Scientist: The target is a YfiR family protein from Methylibium sp.: MELRCPSRRAVLRALVQAALAGWLTVAAVGPAVAATLEASVKAAYLYKFTGFVEWPPRAFAATDAPIIIGVVDAPEVLAELTPVLAGRSVHGRPLRARRVMPGETLEGVHMLYVPAPDGLPSAWLASARALPLLLVTDQPGGLASGGMLNFLLHEGRVRFEASPPAAERAGIRLSARLLAVAERVVP

The starting nanobody, numbered sequentially along its chain, is: QVQLVESGGGLVQAGGSLRLSCAASGASYYLLYMTWFRQAPGKEREFVAAVDLFDGSTTYLPSVKGRFTISRDNAKNTVYLQMSSLKPEDTAVYYCGGNYGGSYDPGRGNYYWGQGTQVTVSS

This is the structural model for those sequences.
């Protein structure tokens, strides 16, 4: 009688193979897919914001000048913006996205996505706030750091908060509809 | 990964009503549109209704406007299609769709589909 049960090695090998297969499947798919999806959602939100805000006419060089979305240090969001913006217009203006390096001249940029403003030169961020430029941040306390809109997570969902006073100081009007969908509005 | 699961289909008499549900899970909470499409045998998939999840606005196929209502329950991540005054020509497989783009058109960007639920309207 084979009293040594189908050996603990055979059982352990089966369990290890199953665990490795499950682990490899999870590791290969989960984190990369989640990061890409979050970037896609933020890109779509940046696009949506353009339809819910008003820039002063002085922000544009011509009646048909494009709305420029500058992206600081967020290559995944920039990459997702390309398909989102393709062939679209807001108020008769085509939309374009480009990378912006810290310290760069911001003339002609209408929205600036700055995910981590606290890590950037304060003088340069002050220059951004002096322009008719919608500053969108993506960190805790981003509105206090000068953001007009700031992404946040609420129950695992990408949401945003808004500062109408910060936008007003830049000459940008946040629509009532935008404020109605915001998670939080700072008076 | 977004998963969409439809339910609520079935057999109903002409003039009757059904409510379809589409439960979204996974990273679904960032979708900008949720939609209903339908496909009758031998025909192309046809747009029925959409809700813009950013501001709640809705769009309908003209032939169902006034009879069908799309709505959402944010707390449950679920979109409904309330169908009333059903006609035999509404018979189809109904598909829930979703995407992150600025349009409900499936030809644009990443689109997610449910498995479909059969709706049969007998005369």
């Amino acid at each position: 009688m084979e009293l040594r049960c189908p050996s603990r090695r055979a059982v352990l090998r089966a369990l290890v193979q199953a665990a490795l297969a499950g682990w490899l499947t999870v590791a290969a798919v989960g984190p990369a897919v989640a990061a890409t999806l979050e970037a896609s959602v933020k890109a779509a939100y940046l696009y949506k914001f353009t339809g819910f805000v008003e820039w002063p006419p002085r922000a544009f060089a011509a009646t048909d000048a494009p709305i420029i979305i500058g992206v600081v240090d967020a290559p995944e969001v920039l990459a997702e913006l390309t398909p989102v913006l393709a062939g679209r217009s807001v108020h008769g203006r085509p939309l374009r996205a480009r990378r912006v390096m810290p310290g760069e001249t911001l003339e002609g940029v209408h929205m600036l996505y700055v995910p981590a403003p606290d890590g950037l030169p304060s003088a340069w961020l002050a220059s951004a706030r002096a322009l008719p430029l919608l500053l969108v941040t993506d960190q805790p306390g981003g509105l206090a750091s000068g953001g007009m809109l700031n992404f946040l997570l609420h129950e695992g969902r990408v949401r945003f908060e808004a500062s109408p006073p910060a936008a007003e100081r830049a000459g940008i009007r946040l629509s009532a509809r935008l404020l109605a969908v915001a998670e939080r509005v700072v008076p | 990964q977004v998963q969409l699961v439809e339910s609520g289909g079935g057999l109903v008499q002409a003039g009757g009503s059904l409510r379809l549900s589409c439960a979204a899970s996974g990273a679904s909470y960032y979708l900008l549109y949720m939609t209903w499409f339908r496909q009758a045998p031998g025909k192309e998939r046809e747009f029925v209704a959409a809700v813009d999840l950013f501001d709640g606005s809705t769009t309908y196929l003209p032939s169902v406007k006034g009879r069908f209502t799309i709505s959402r329950d944010n707390a449950k991540n679920t979109v409904y299609l309330q169908m009333s005054s059903l006609k035999p020509e509404d018979t189809a497989v109904y598909y829930c769709g979703g995407n992150y783009g600025g349009s409900y058109d499936p030809g644009r960007g990443n689109y997610y589909w449910g498995q479909g639920t059969q709706v049969t309207v007998s005369s």

Colleague: Every structure and outcome here is a computed prediction, with no binding measured.

Scientist: The first round makes F54L, Y100W and R108L. In CDR2, F54 nestles among target Y45, K48, F49, F52, F160, L178 and V181. In CDR3, Y100 touches target L37 and V41, while R108 hydrogen-bonds to target A86's backbone.

Colleague: The set is predicted to be deleterious, with no reliable pose. Leucine may underfill that aromatic pocket, but any of the three could be responsible.

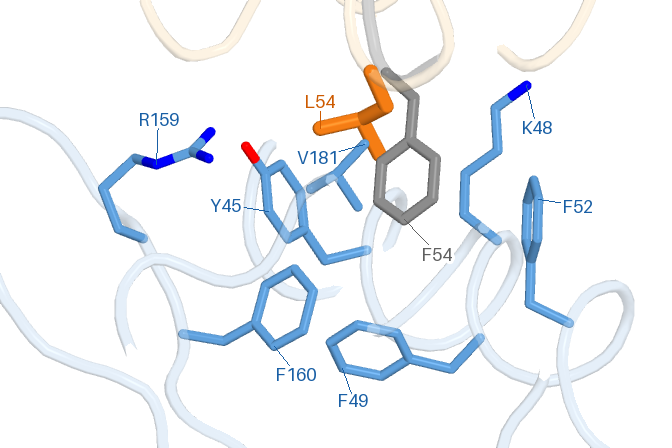
F54L on the earlier pose near target Y45, F49 and F52, with the old side chain gray, the new orange and target residues blue. Here and below, any dashes link polar atoms that lie close in one sampled model; the description keeps to bonds found in a majority of the models.

Scientist: What about Y30R, G102S and R108K? Y30, in CDR1, contacts target V41, R157 and V158 and hydrogen-bonds to G156's backbone. G102, in CDR3, grazes target Y47 and R88.

Colleague: They are expected to reduce affinity, and placement is uncertain. Arginine might sit poorly beside the positively charged target R157.

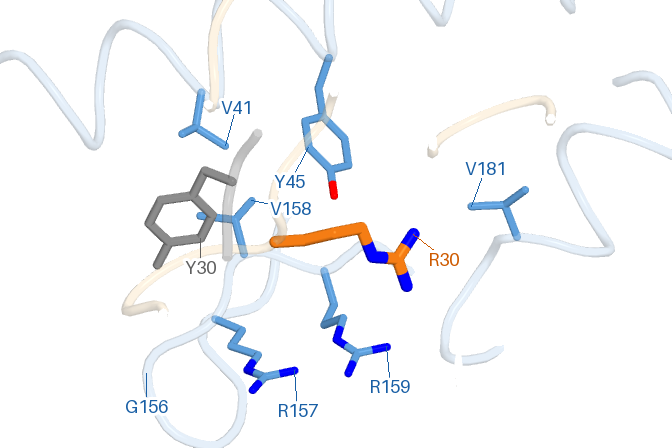
Y30R near target V41, G156 and R157.

Scientist: And Y29D, F54W and G102E? Y29, in CDR1, rests against target G156 and R157.

Colleague: Predicted to be deleterious, without a dependable pose. Tryptophan could crowd the pocket, though the two added acids confound that reading.

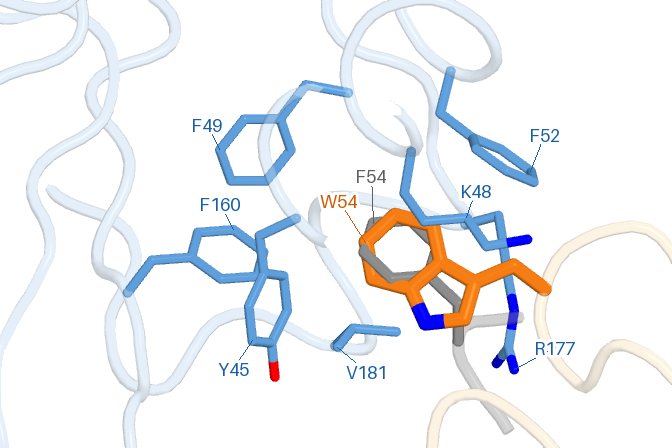
F54W among target Y45, F49, F52 and F160.

Scientist: Next are L32K and R108G. L32, in CDR1, touches target A44 and Y45, and R108 lies near the like-charged target R88.

Colleague: Affinity is expected to fall, and the docking is unresolved. Any relief of repulsion may be outweighed by putting lysine on a hydrophobic patch.

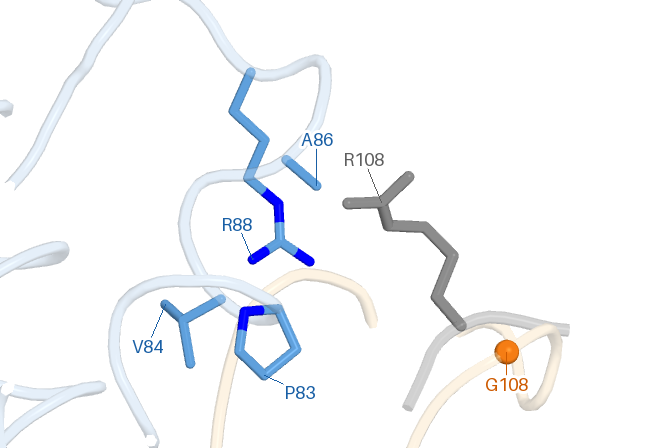
R108G on the earlier pose near target A86 and R88.

Scientist: How do Y29K and Y30P fare, replacing both tyrosines beside target G156 and R157?

Colleague: The pair is predicted to be deleterious, with no trustworthy pose. Proline restricts the backbone and might distort CDR1.

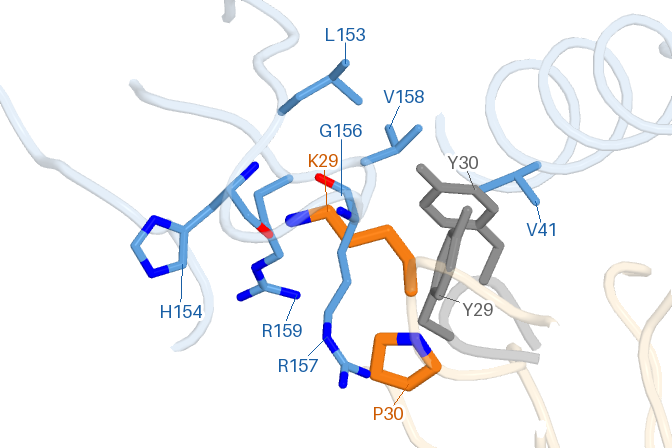
Y30P and Y29K on the earlier pose near target G156 and R157.

Scientist: Consider F54Y in the aromatic pocket, with G102Y near target R88.

Colleague: They are expected to reduce affinity, leaving the binder's position unclear. Burying a hydroxyl can be costly, as can replacing a flexible glycine.

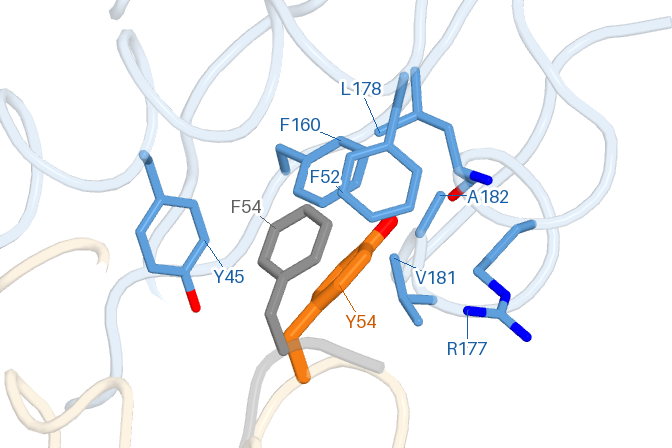
F54Y on the earlier pose near target F52, F160 and V181.

Scientist: Then A27W, Y33D and G101W. In CDR1, A27 touches target L37 and Y33 hydrogen-bonds to target K48. G101, in CDR3, has no stable contact.

Colleague: This round is predicted to be deleterious, and no convincing pose emerges. Two bulky rings may be hard to fit where the residues were tiny.

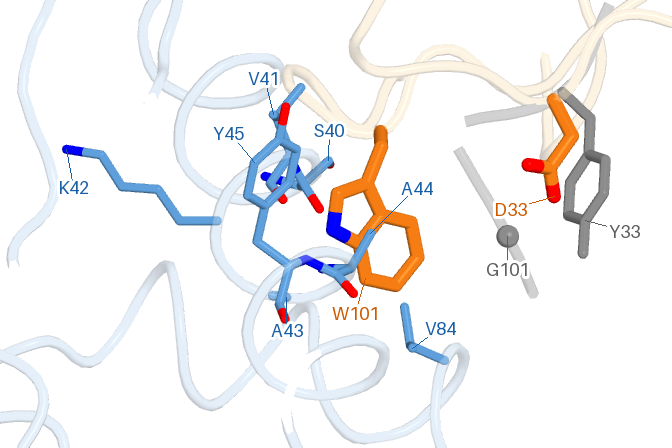
G101W and Y33D on the earlier pose near target S40, A44 and Y45.

Scientist: What of Y30K, Y100I and S103D? Both tyrosines contact target V41, and S103, in CDR3, brushes target R88.

Colleague: Expect reduced affinity, with an uncertain pose. Losing both rings could strip packing from V41. The starting design remains the current lead.

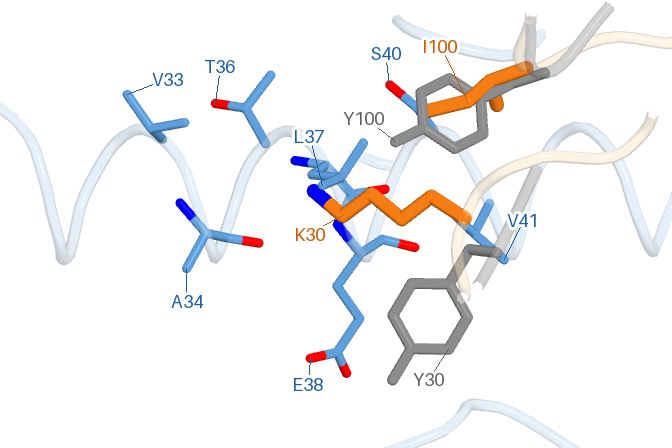
Y30K and Y100I on the earlier pose near target L37, E38 and V41.

Scientist: Now Y29R and Y100H. Y29 lies against target G156 and R157, and Y100 against target L37 and V41.

Colleague: The pair is predicted to be strongly beneficial and becomes the current lead. R29 keeps both contacts and adds a hydrogen bond to G156's backbone, while H100 keeps only L37. The pose shifts: binder L32 gains target V41, binder G102's backbone hydrogen-bonds to target R88, and binder Y30 leaves target V158. The new bonds and smaller ring may seat the loops better, but neither substitution can be credited alone.

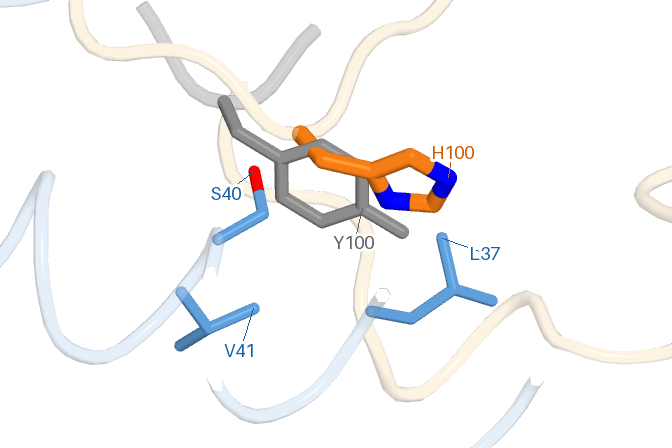
Y100H beside target L37, S40 and V41.

Scientist: Next come Y33E, L53W and D55E. Y33 packs against and hydrogen-bonds to target K48. In CDR2, L53 has no lasting contact, and D55 now only skims target F52 and V181.

Colleague: These are expected to enhance affinity greatly, and all three join the current lead. W53 covers target A44, Y45 and K48, E55 leans on target F52, and E33 makes no steady contact. Binder framework N74 gains a backbone hydrogen bond to target R157, while binder R108 leaves target A86 and R88. The tryptophan plausibly helps by burying helix surface, though its effect isn't isolated.

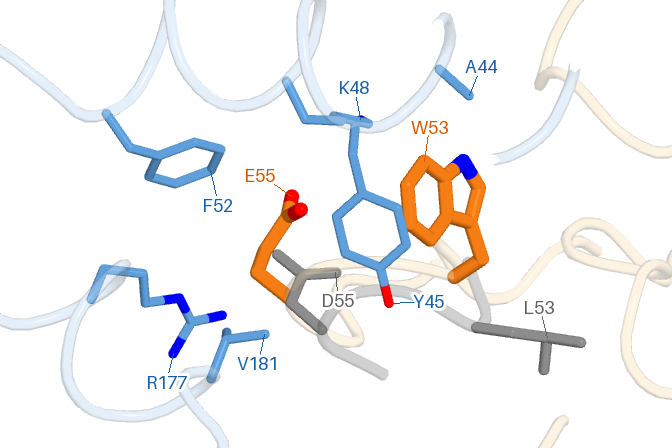
D55E and L53W near target A44, Y45, K48 and F52.

Scientist: What about L32I and G102D? L32 touches target V41, and G102 has that backbone bond to target R88.

Colleague: They are predicted to be strongly deleterious, with no reliable pose. Aspartate could in principle pair with arginine, but the loop may need glycine's flexibility, or isoleucine's branching may fit poorly.

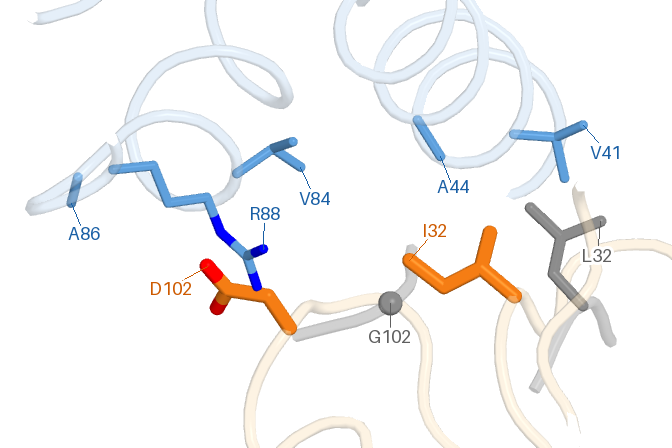
L32I and G102D on the earlier pose near target V41 and R88.

Scientist: Take the reversions R29Y, W53L and E55D. R29 contacts target G156, W53 target A44, Y45 and K48, and E55 target F52.

Colleague: A large reduction in affinity is expected, and placement is unresolved. Evidently E33 and H100 alone don't preserve the predicted gain.

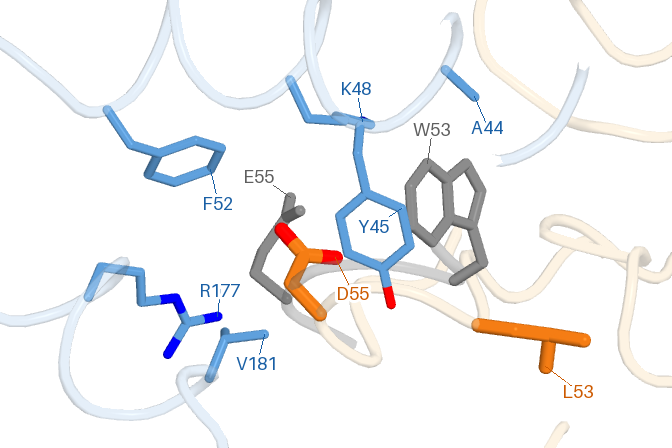
E55D and W53L on the earlier pose near target Y45, K48 and F52.

Scientist: And Y30L with W53Q? Y30 now lies across target L37, E38 and V41, with W53 further along that helix.

Colleague: Predicted to be strongly deleterious, with no dependable pose. Both substitutions remove a broad ring, which probably costs packing.

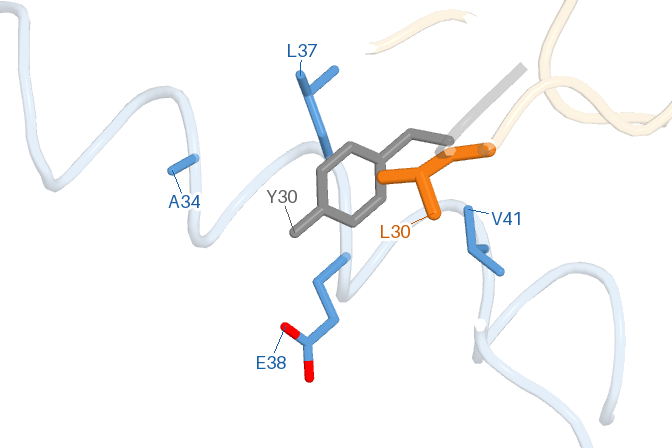
Y30L on the earlier pose near target L37, E38 and V41.

Scientist: How about Y30F, G101S and Y112S? Besides Y30's helix contacts, G101 grazes target S40, A44 and V84, and Y112, in CDR3, grazes target L37.

Colleague: Affinity is expected to drop sharply, and the pose is doubtful. Those light contacts don't explain it, though a change in CDR3's shape might.

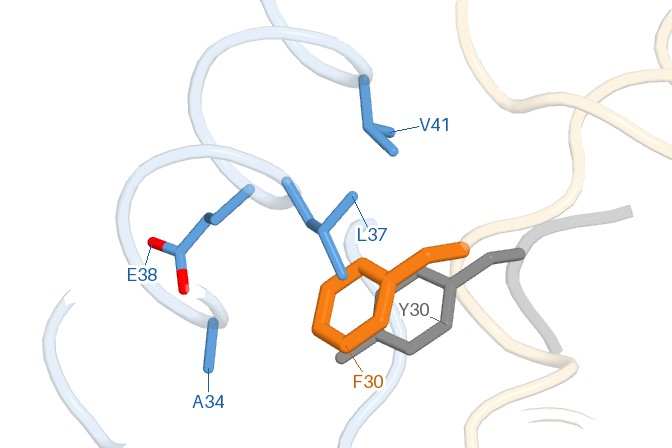
Y30F near target L37, E38 and V41.

Scientist: Then Y30V, S57P and G101A. Y30 and G101 sit as before, and S57, in CDR2, has no stable contact.

Colleague: The set is predicted to be strongly deleterious, and the binder docks differently. V30 touches target V41 and makes a backbone hydrogen bond to target S40. A101's backbone bonds to target R88, and P57 stays unengaged. The new bonds apparently don't compensate for the lost ring or altered loops.

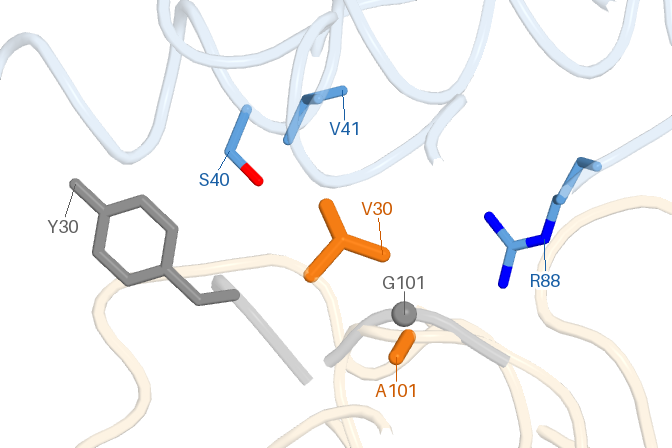
Y30V and G101A near target S40, V41 and R88, with the old binder laid onto the new pose.

Scientist: What about Y30F, W53L and E55D? Y30 and W53 cover the helix running through target V41 and Y45, and E55 touches target F52.

Colleague: They are expected to reduce affinity greatly. The pose shifts, and F30 keeps tyrosine's contacts. D55 touches target F52 and R177, forming a salt bridge and a backbone hydrogen bond with R177. However, L53 has no steady contact, and binder N74 loses its bond to target R157. A salt bridge seemingly can't replace the tryptophan's packing, although Y30's missing hydroxyl may also matter.

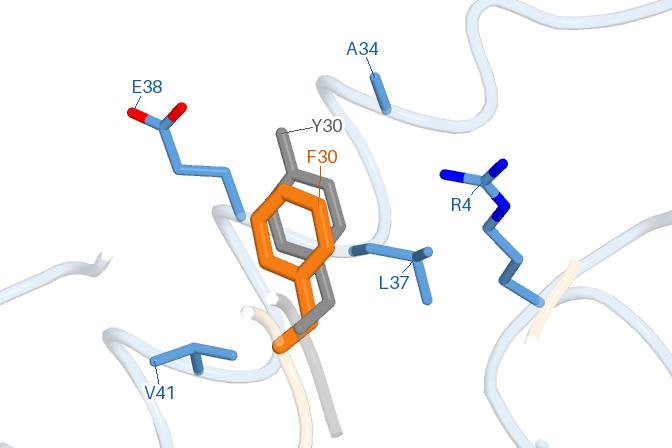
Y30F near target A34, L37, E38 and V41.

Scientist: Which design is best overall?

Colleague: The current lead, carrying Y29R, Y33E, L53W, D55E and Y100H. It has a confidently modelled interface and is predicted to bind far better than the start: QVQLVESGGGLVQAGGSLRLSCAASGASRYLLEMTWFRQAPGKEREFVAAVDWFEGSTTYLPSVKGRFTISRDNAKNTVYLQMSSLKPEDTAVYYCGGNHGGSYDPGRGNYYWGQGTQVTVSS

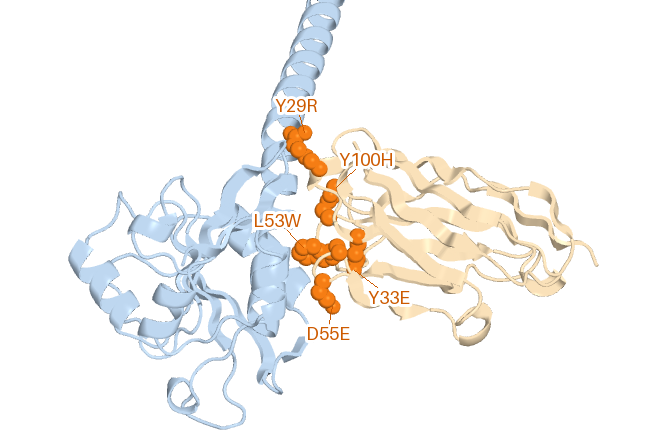
The whole final complex, target pale blue and binder pale orange, with side chains that differ from the start as orange spheres.

Scientist: So what does this target want from a binder?

Colleague: The predictions favor aromatic coverage of its helix: binder Y30 on target L37, E38 and V41, W53 on target A44, Y45 and K48, and F54 in the pocket lined by target Y45, F49, F52, F160 and V181. Binder L32, H100 and E55 add packing against target V41, L37 and F52, respectively.

Around that core, they favor binder D52 salt-bridged to target K48, R29 against target G156, framework N74 and N77 hydrogen-bonded to target R157, and a glycine at 102 offering its backbone to target R88.

They disfavor replacing the binder's rings at 30, 53 and 54, its leucine at 32 or its glycines at 101 and 102, as well as trading broad packing for a salt bridge. Since substitutions always came in groups, these preferences are firmer for combinations than for any single position.